# An antibody Fv against a DUF1844 protein, replacement by replacement

The binder covered a surface of two parts: a helical face, where hydrophobic side chains lay beside charged ones, and a neighbouring, largely polar loop. This surface belonged to a DUF1844 domain-containing protein from a Desulfobacteraceae bacterium.

Target sequence: MKKDTDGRENGAAKETARPPLPEVNFSSFIFSLSSTALFHLGEIADPQTGEKKQDLPLAKHSIDTLGMLREKTKGNLSREEEKFLESILTELRLRYVKLTK

Starting antibody Fv: VH: QVQLVQSGGGVVQPGRSLKLSCLASGYDFETYWTNWVKQRPGRGLEWIGRILPQSDKIHYNQDFKDRFTISRDKSKNTLYLQMNSLRPEDTAVYYCAREINFSLLDWGQGTLVTVSS VL: DIQMTQSPSTLSASVGDRVTITCKASENIGLLLSWYQQKPGKAPKLLIYGASILETGVPSRFSGSGSGTDFTLTISSLQPDDFATYYCGQTFDDSVTFGQGTKVEVK

Structure prediction before any mutation:
Amino acid sequence: MKKDTDGRENGAAKETARPPLPEVNFSSFIFSLSSTALFHLGEIADPQTGEKKQDLPLAKHSIDTLGMLREKTKGNLSREEEKFLESILTELRLRYVKLTK
Amino acid sequence: QVQLVQSGGGVVQPGRSLKLSCLASGYDFETYWTNWVKQRPGRGLEWIGRILPQSDKIHYNQDFKDRFTISRDKSKNTLYLQMNSLRPEDTAVYYCAREINFSLLDWGQGTLVTVSS
Amino acid sequence: DIQMTQSPSTLSASVGDRVTITCKASENIGLLLSWYQQKPGKAPKLLIYGASILETGVPSRFSGSGSGTDFTLTISSLQPDDFATYYCGQTFDDSVTFGQGTKVEVK
């Protein structure tokens, strides 16, 4: 693996053409987790395989993970982050209940 | 760097066919949906369809499914839009765009197709 | 298919104005809504994904809100670079559909 630092020698050839990593922030992380839950609810296709299938135990697990994050971050989120997480949980829980009735 | 380089456009007569190309580089071509989007002059964006190259799974807008075919060549990192029985209303700029985070982040430069007698 | 209805179709505004564009989905798409900006002769540019998450490099005067069926794009203080056409787009399930667009032009 080549090391790319100022003033340092790079070794063997690097893998070509990696796109820049996306910016890390709370909302993009939560959005990623919500997409996993939607996939397990059977609402959207898996972005990696294109397959669509329902797995309600895994959906519940994903939704509960988001619920846990809400509790652990209580008092530490910006107003926008808090509203976003609440919207995600409300939406996902509603969809889950509709599918398990 | 992510690039989508488009080619294959031009001026054609009604009733003819045309095949557009979208060459992908700078990322793992096979693992992302790539979309085709049409835009007529002075009009909005109209989705044609998308393909996931690793599975060859394709979704189409029903309005285009009868005349347009999406395909890919994995060995060339290239996506295709085959357009058959072209009509004047197919005159448009055609874009390919990589889907990430359920959105179209990386766009090709667009290819103009003009259908005119 | 999920229809996306934008309003208004055209909006005249001055630099410094607060601009609001709305988008309504014909069915519940959760948060799978994006906003795009397009200038003449150029490809669209992603501004916002996940209804409210700003794409890298997008100025903070842009914000998105909403969930389910009703969504809003807001430009808090319009700049000269913001005169453009804006589209919402959904990627829920097996289809992608766009609103018809909102042209923001100089008053």
């Amino acid at each position: 693996m080549k090391k790319d630092t100022d003033g340092r020698e790079n070794g063997a050839a690097k893998e070509t053409a990696r796109p820049p990593l996306p910016e890390v922030n709370f909302s993009s992380f939560i959005f990623s987790l919500s997409s996993t839950a939607l996939f397990h609810l059977g609402e959207i296709a898996d972005p990696q395989t294109g397959e669509k299938k329902q797995d309600l135990p895994l959906a519940k697990h994903s939704i509960d993970t988001l619920g846990m994050l809400r509790e652990k971050t209580k008092g530490n989120l910006s107003r926008e982050e808090e509203k976003f997480l609440e919207s995600i949980l409300t939406e996902l829980r509603l969809r889950y209940v509709k599918l398990t009735k | 760097q992510v690039q989508l380089v488009q080619s294959g456009g031009g001026v054609v007569q009604p009733g003819r066919s045309l095949k557009l190309s979208c060459l992908a580089s700078g990322y793992d071509f096979e693992t992302y949906w790539t979309n085709w989007v049409k835009q007529r002059p002075g009009r909005g964006l109209e989705w044609i369809g998308r393909i996931l190259p690793q599975s060859d799974k394709i979704h189409y807008n029903q309005d285009f499914k009868d005349r347009f075919t999406i395909s890919r060549d994995k060995s060339k990192n290239t996506l295709y839009l085959q357009m058959n029985s072209l009509r004047p209303e197919d005159t448009a700029v055609y874009y390919c765009a990589r889907e990430i985070n359920f959105s179209l982040l990386d766009w090709g430069q667009g290819t103009l197709v003009t259908v005119s007698s | 298919d999920i229809q996306m209805t934008q309003s208004p179709s055209t909006l005249s505004a001055s630099v410094g104005d607060r601009v609001t564009i709305t988008c309504k989905a014909s069915e519940n798409i959760g948060l799978l809504l994006s906003w795009y900006q397009q200038k003449p002769g150029k490809a669209p540019k992603l501004l916002i994904y996940g209804a409210s998450i700003l794409e890298t490099g997008v100025p903070s005067r842009f914000s998105g809100s909403g969930s389910g069926t009703d969504f809003t794009l807001t430009i808090s203080s319009l700049q000269p670079d913001d005169f453009a056409t804006y589209y919402c787009g959904q990627t829920f399930d097996d289809s992608v559909t766009f609103g018809q667009g909102t042209k923001v032009e100089v008053k």

Binder residues are marked HC (heavy chain) or LC (light chain), and numbering is sequential along each chain. All structures and outcomes here were computed from predicted models of the binding interface, and none was measured. Each step was compared with the parent sequence, meaning the best design up to that point.

## 1. HC I100G

The replacement HC I100G, in CDR-H3, left predicted binding essentially unchanged. Neither isoleucine nor glycine made a lasting contact with the target, which may be why the side chain was dispensable. The binder shifted and LC L32 lost its packing against target L38, at no clear net cost. The parent sequence kept its isoleucine.

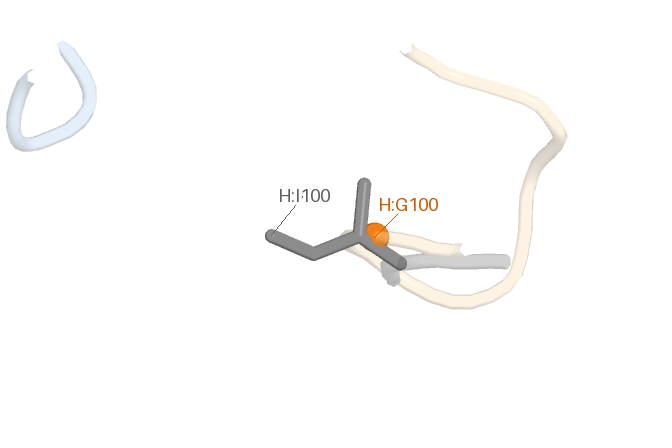
HC I100G, with the old side chain in gray and the new residue in orange; target residues, blue in the close-ups, were too distant to be drawn here. Only one of the repeated predictions is pictured each time, with dashes for its possible hydrogen bonds; the text counts only contacts that most of the models share.

## 2. LC G30D, L32R and T56V

Together, LC G30D and L32R in CDR-L1 and LC T56V in CDR-L2 were computed to be unfavorable. The binder sat differently on the target, with LC D30 hydrogen-bonded to target S27 and LC V56 against target P47. LC L32 had rested on target F31 and L38, whereas arginine found no stable partner. A charge on that hydrophobic patch was a plausible cause, although the replacements were not separated. None was kept.

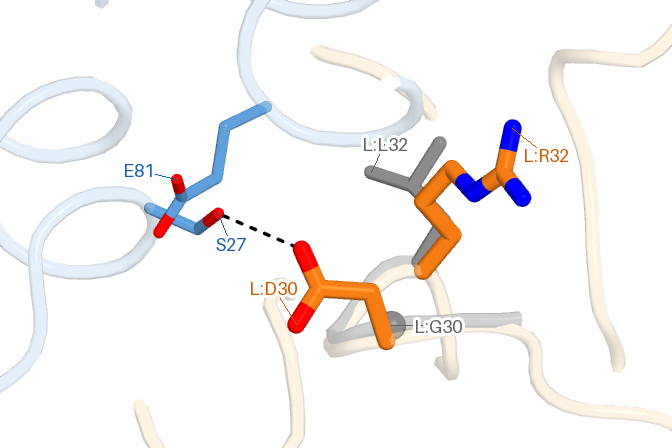
LC L32R and G30D with target S27 and E81, the old binder laid onto the new pose.

## 3. HC K57R, LC T56D and LC D93L

Combining HC K57R, LC T56D and LC D93L greatly reduced predicted binding. In the parent sequence, HC K57 of CDR-H2 lay against target G50, while LC T56 and LC D93 only grazed target E23 and K52, respectively. The variant could not be placed reliably on the target, so its contacts offered no explanation, and the set was dropped.

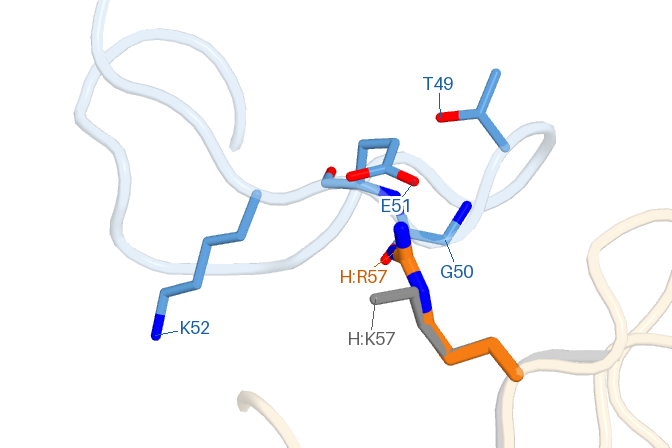
HC K57R with target T49, G50, E51 and K52, the variant laid onto the earlier pose.

## 4. HC F102L

Predicted binding improved with HC F102L in CDR-H3. Phenylalanine had contacted target F31, S35 and I44; leucine gave up the serine but held the hydrophobic partners. Elsewhere, LC L31 gained packing against target S87. The smaller side chain may have let the surfaces settle together while still covering the nonpolar patch. This variant became the parent sequence.

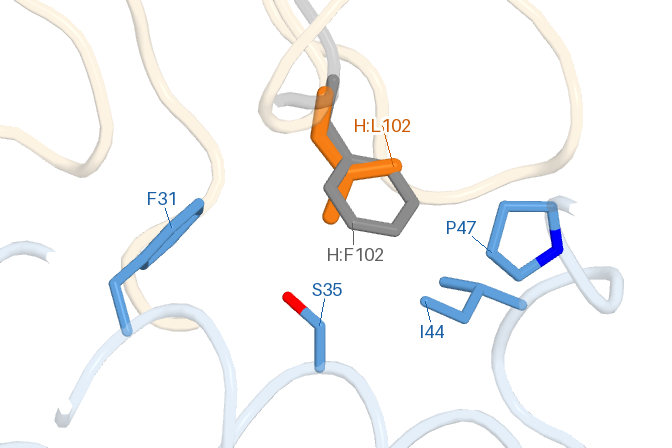
HC F102L with target F31, S35, I44 and P47.

## 5. LC Y49L

The framework replacement LC Y49L reduced predicted binding and was discarded. Leucine still touched target F31, as tyrosine had, but HC L102 lost its own contact with that residue. The broad tyrosine ring probably helped organize the packing around target F31 in a way that a branched aliphatic group could not.

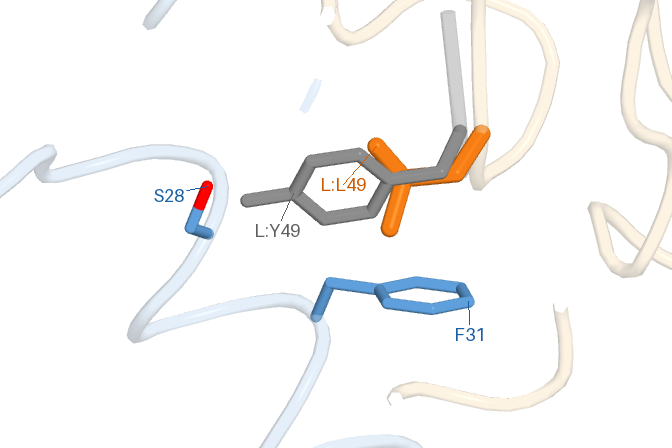
LC Y49L with target S28 and F31.

## 6. LC Y49S

At the same position, LC Y49S was computed to be strongly unfavorable. Serine scarcely reached target F31, and the binder adopted another orientation. Read with step 5, this suggested a graded requirement: leucine supplied part of the ring's nonpolar surface and serine almost none. Tyrosine stayed.

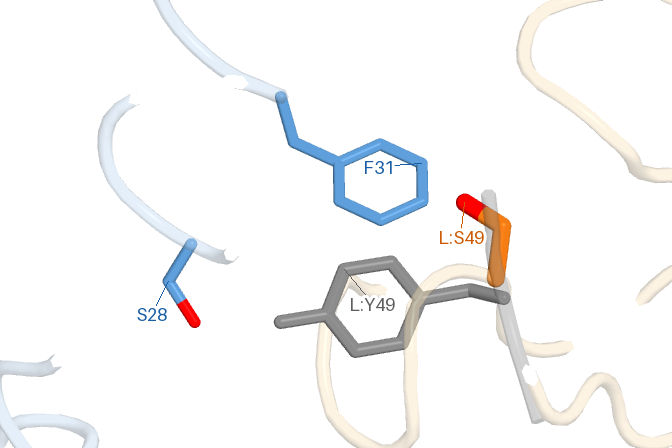
LC Y49S with target S28 and F31.

## 7. LC D94F

A large reduction in predicted binding followed LC D94F in CDR-L3. The aspartate had packed against target K52 and formed a salt bridge with it, a pairing of opposite charges that phenylalanine cannot make. Losing that bridge, adding bulk, or both could have been responsible, but the variant's placement was too uncertain to tell. The aspartate was retained.

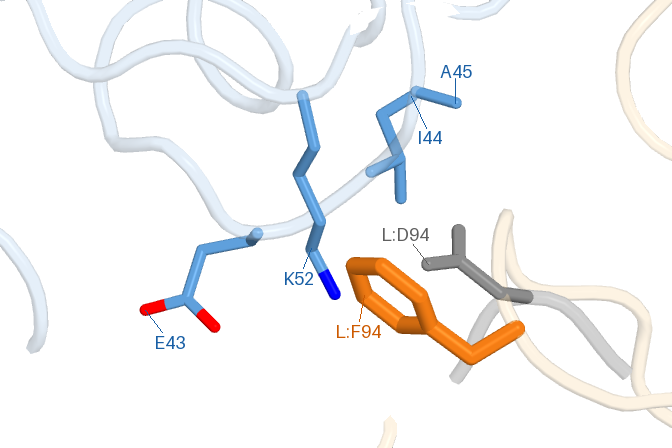
LC D94F with target E43, I44, A45 and K52, the variant laid onto the earlier pose.

## 8. HC L52V

HC L52V, in CDR-H2, was computed to be favorable and was carried forward. Leucine had contacted target T49, whereas the shorter valine lay along target Q48, T49 and G50. HC W33 traded packing on target G50 for packing on target P47 and a hydrogen bond to its backbone, and HC S55 came against target T49.

In exchange, HC Q54 lost its hydrogen bond to the target Q48 backbone, and LC L31 left target S87. The shorter side chain seemed, on balance, to let the target loop nestle closer.

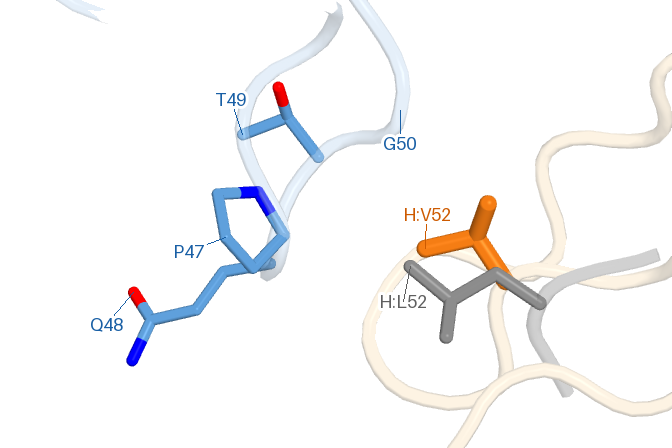
HC L52V with target P47, Q48, T49 and G50.

## 9. LC L32G

Removing a CDR-L1 side chain through LC L32G reduced predicted binding. Leucine's packing against target F31 and L38 vanished, and HC L102 lost target I44. New contacts, HC W33 with target G50 and a salt bridge from LC D93 to target K52, did not compensate. Glycine probably left a gap over the hydrophobic patch, and the leucine remained.

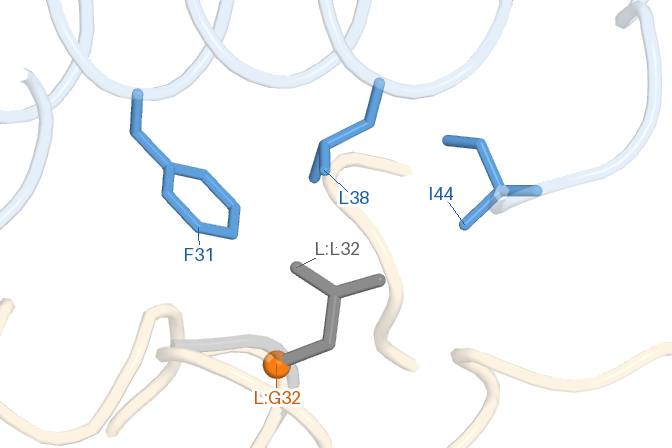
LC L32G with target F31, L38 and I44.

## 10. HC S55K

In CDR-H2, HC S55K was computed to be unfavorable and was not adopted. Serine had packed against target T49 and hydrogen-bonded to its backbone. Lysine made no persistent contact, although HC W33 picked up target G50. A short hydroxyl side chain apparently suited this close approach better than a long, flexible, charged one.

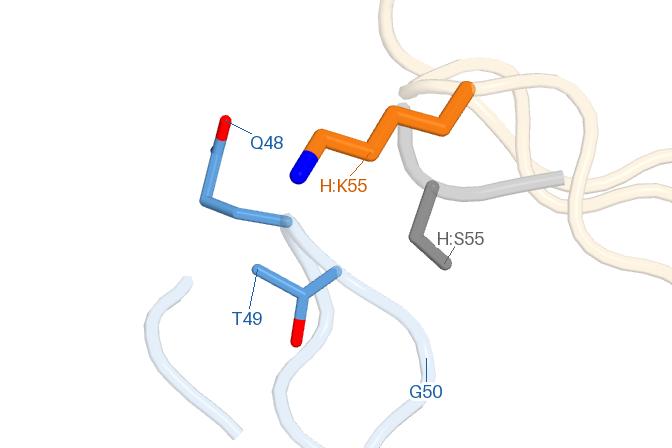
HC S55K with target Q48, T49 and G50.

## 11. LC F92H

Predicted binding was about the same after LC F92H in CDR-L3. Phenylalanine had lain against target E43 and R95, while histidine hydrogen-bonded to E43. LC L31 gained target S87, and LC N28 lost its hydrogen bond to target E91. Gains and losses appeared to cancel, suggesting that this charged area accepted a polar partner too. The parent sequence stood.

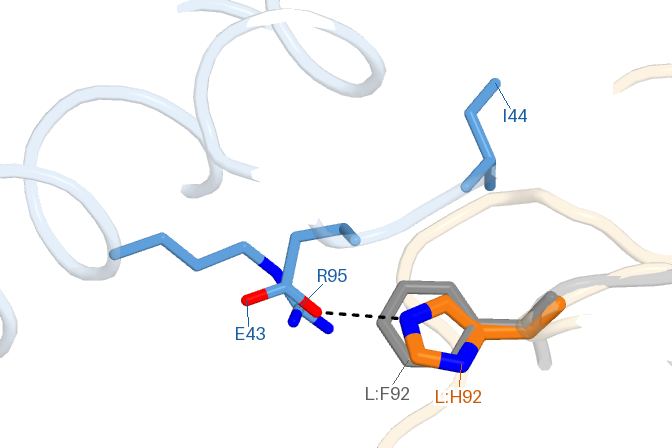
LC F92H with target E43, I44 and R95.

## 12. LC L31Y

LC L31Y, in CDR-L1, made no clear difference to predicted binding and was not carried forward. Leucine had contacted target F84 and I88. Tyrosine left F84, spread across target F31, S34, L38, I88 and E91, and hydrogen-bonded to S34. The contacts did not explain why this wider reach brought no gain.

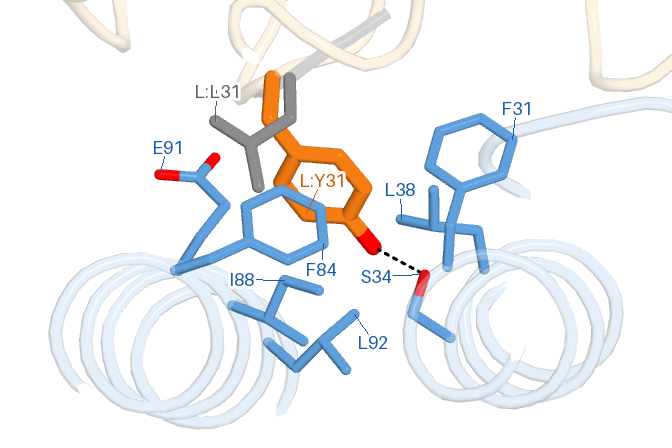
LC L31Y with target F31, S34, L38, F84, I88, E91 and L92.

## 13. LC G30F, L31V and F92K

The combination of LC G30F, L31V and F92K improved predicted binding, and all three entered the parent sequence. Where glycine had only brushed target E91 and R95, LC F30 packed against both and against target L38 and E43. LC V31 kept target F84 and I88 and added target F31. LC K92 gave up target R95 but formed a salt bridge with target E43.

Elsewhere, HC W33 gained target G50 and LC I53 gained target S28, while the LC N28 backbone lost its hydrogen bond to target R95. Filling empty space with a ring and pairing opposite charges were both plausible benefits, but no replacement could be credited alone.

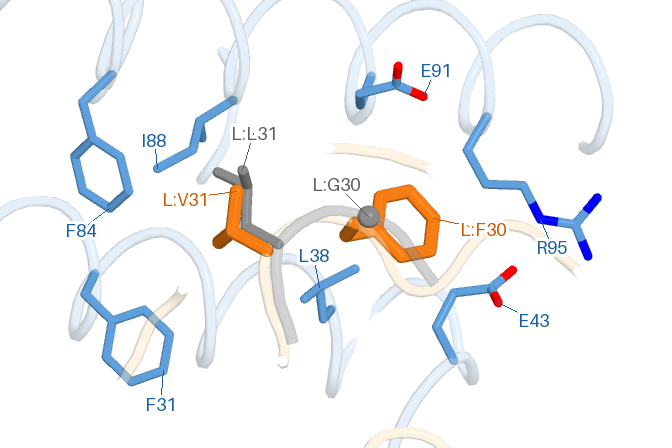
LC L31V and G30F with target F31, L38, E43, F84, I88, E91 and R95.

## 14. HC K57H

With HC K57H in CDR-H2, predicted binding held roughly steady. Histidine preserved the packing against target G50 and E51 but lost the salt bridge to E51, while HC V52 gained target Q48. That bridge may have been worth little, as is common when water competes for the charges. Lysine stayed in place.

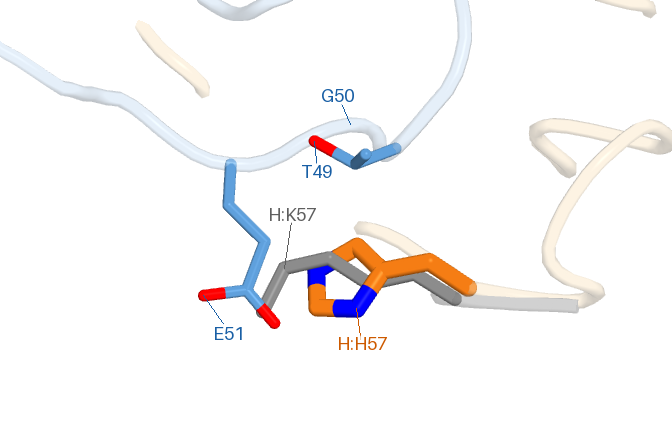
HC K57H with target T49, G50 and E51.

## 15. LC L32K

LC L32K sharply reduced predicted binding and was rejected. Leucine had covered target F31 and L38, but lysine only skimmed L38. The binder shifted, separating HC W33 from target G50 and breaking the hydrogen bond between LC N28 and target E91. Alongside glycine in step 9 and, less directly, arginine in step 2, this pointed to a need for hydrophobic bulk here.

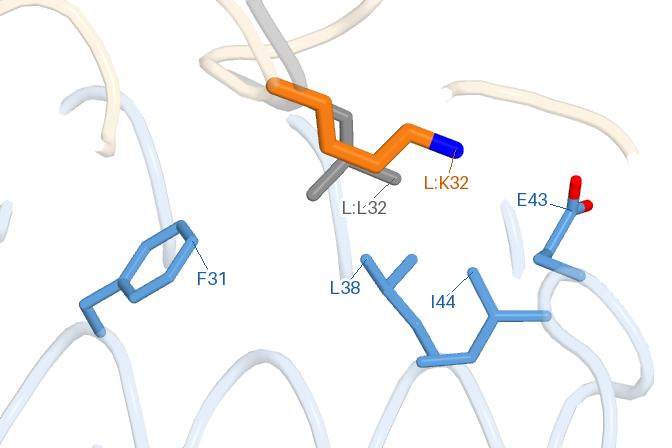
LC L32K with target F31, L38, E43 and I44.

## 16. LC G50Y

The CDR-L2 replacement LC G50Y was computed to be unfavorable. Glycine had hardly met target F31 and F84. Tyrosine packed against these and target I88, and hydrogen-bonded to target S34 and the S35 backbone. Contacts also appeared elsewhere, including HC N101 with target F31.

However, LC V31 lost target F31 and F84, and LC L32 lost F31. The ring probably displaced neighbours that already covered this patch well. Glycine was kept.

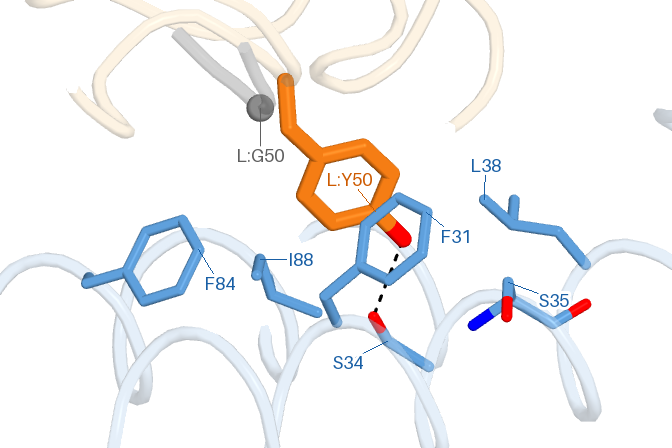
LC G50Y with target F31, S34, S35, L38, F84 and I88.

## 17. HC G26Y, S55Y and K57N

Predicted binding was reduced by HC G26Y, S55Y and K57N together. HC Y26, in CDR-H1, made only glancing contacts near the target's N-terminus. HC Y55 lay against target Q48 and T49 without serine's hydrogen bond to the T49 backbone. HC N57 bonded to that backbone instead, but abandoned target G50 and E51.

HC V52 and Q54 also lost their packing on the loop. A disturbed CDR-H2 fit was a reasonable inference, though individual effects were unresolved. None of these replacements was retained.

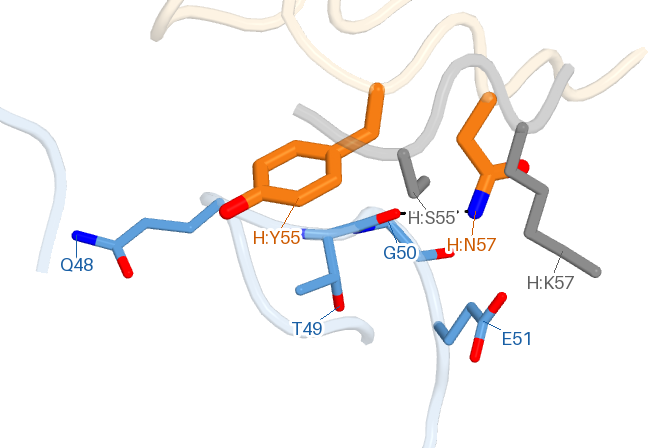
HC K57N and S55Y with target Q48, T49, G50 and E51.

## The resulting design

The best design came from step 13 and carried HC L52V and F102L with LC G30F, L31V and F92K. Its predicted binding was greatly improved over the start, and its interface was modelled with confidence.

Final sequence: VH: QVQLVQSGGGVVQPGRSLKLSCLASGYDFETYWTNWVKQRPGRGLEWIGRIVPQSDKIHYNQDFKDRFTISRDKSKNTLYLQMNSLRPEDTAVYYCAREINLSLLDWGQGTLVTVSS VL: DIQMTQSPSTLSASVGDRVTITCKASENIFVLLSWYQQKPGKAPKLLIYGASILETGVPSRFSGSGSGTDFTLTISSLQPDDFATYYCGQTKDDSVTFGQGTKVEVK

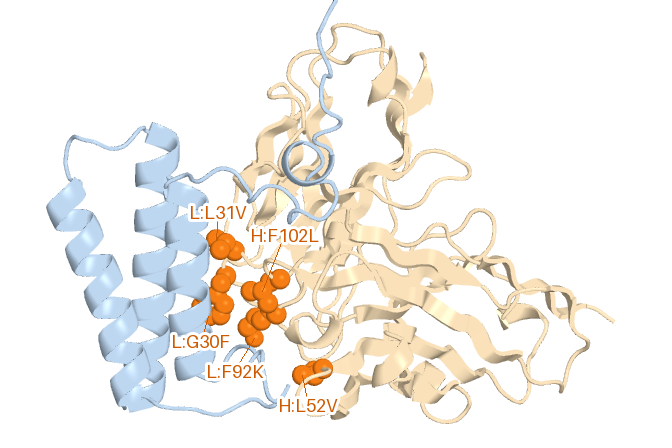
The whole final complex, with the target in pale blue, the binder in pale orange and side chains that differ from the start as orange spheres.

## What this target wants from a binder

Around target F31, L38, I44, F84 and I88, the predictions favored fitted hydrophobic packing: leucine at LC 32 and HC 102, and tyrosine at LC 49. They disfavored lysine or glycine at LC 32, smaller side chains at LC 49, and a bulky ring at LC 50, despite that ring's new contacts.

Near target E43, E91 and R95, they favored an aromatic LC 30 and a positive LC 92, as a set with the compact LC V31 on the adjoining hydrophobic patch.

Along the target loop from P47 to K52, they favored short side chains, valine at HC 52 and serine at HC 55, with the serine and HC W33 hydrogen-bonding to the target backbone. Long side chains at HC 55 appeared best avoided. The salt bridges seemed unequal in value: lysine at HC 57 could give way to histidine, whereas aspartate at LC 94, facing target K52, was strongly preferred to phenylalanine.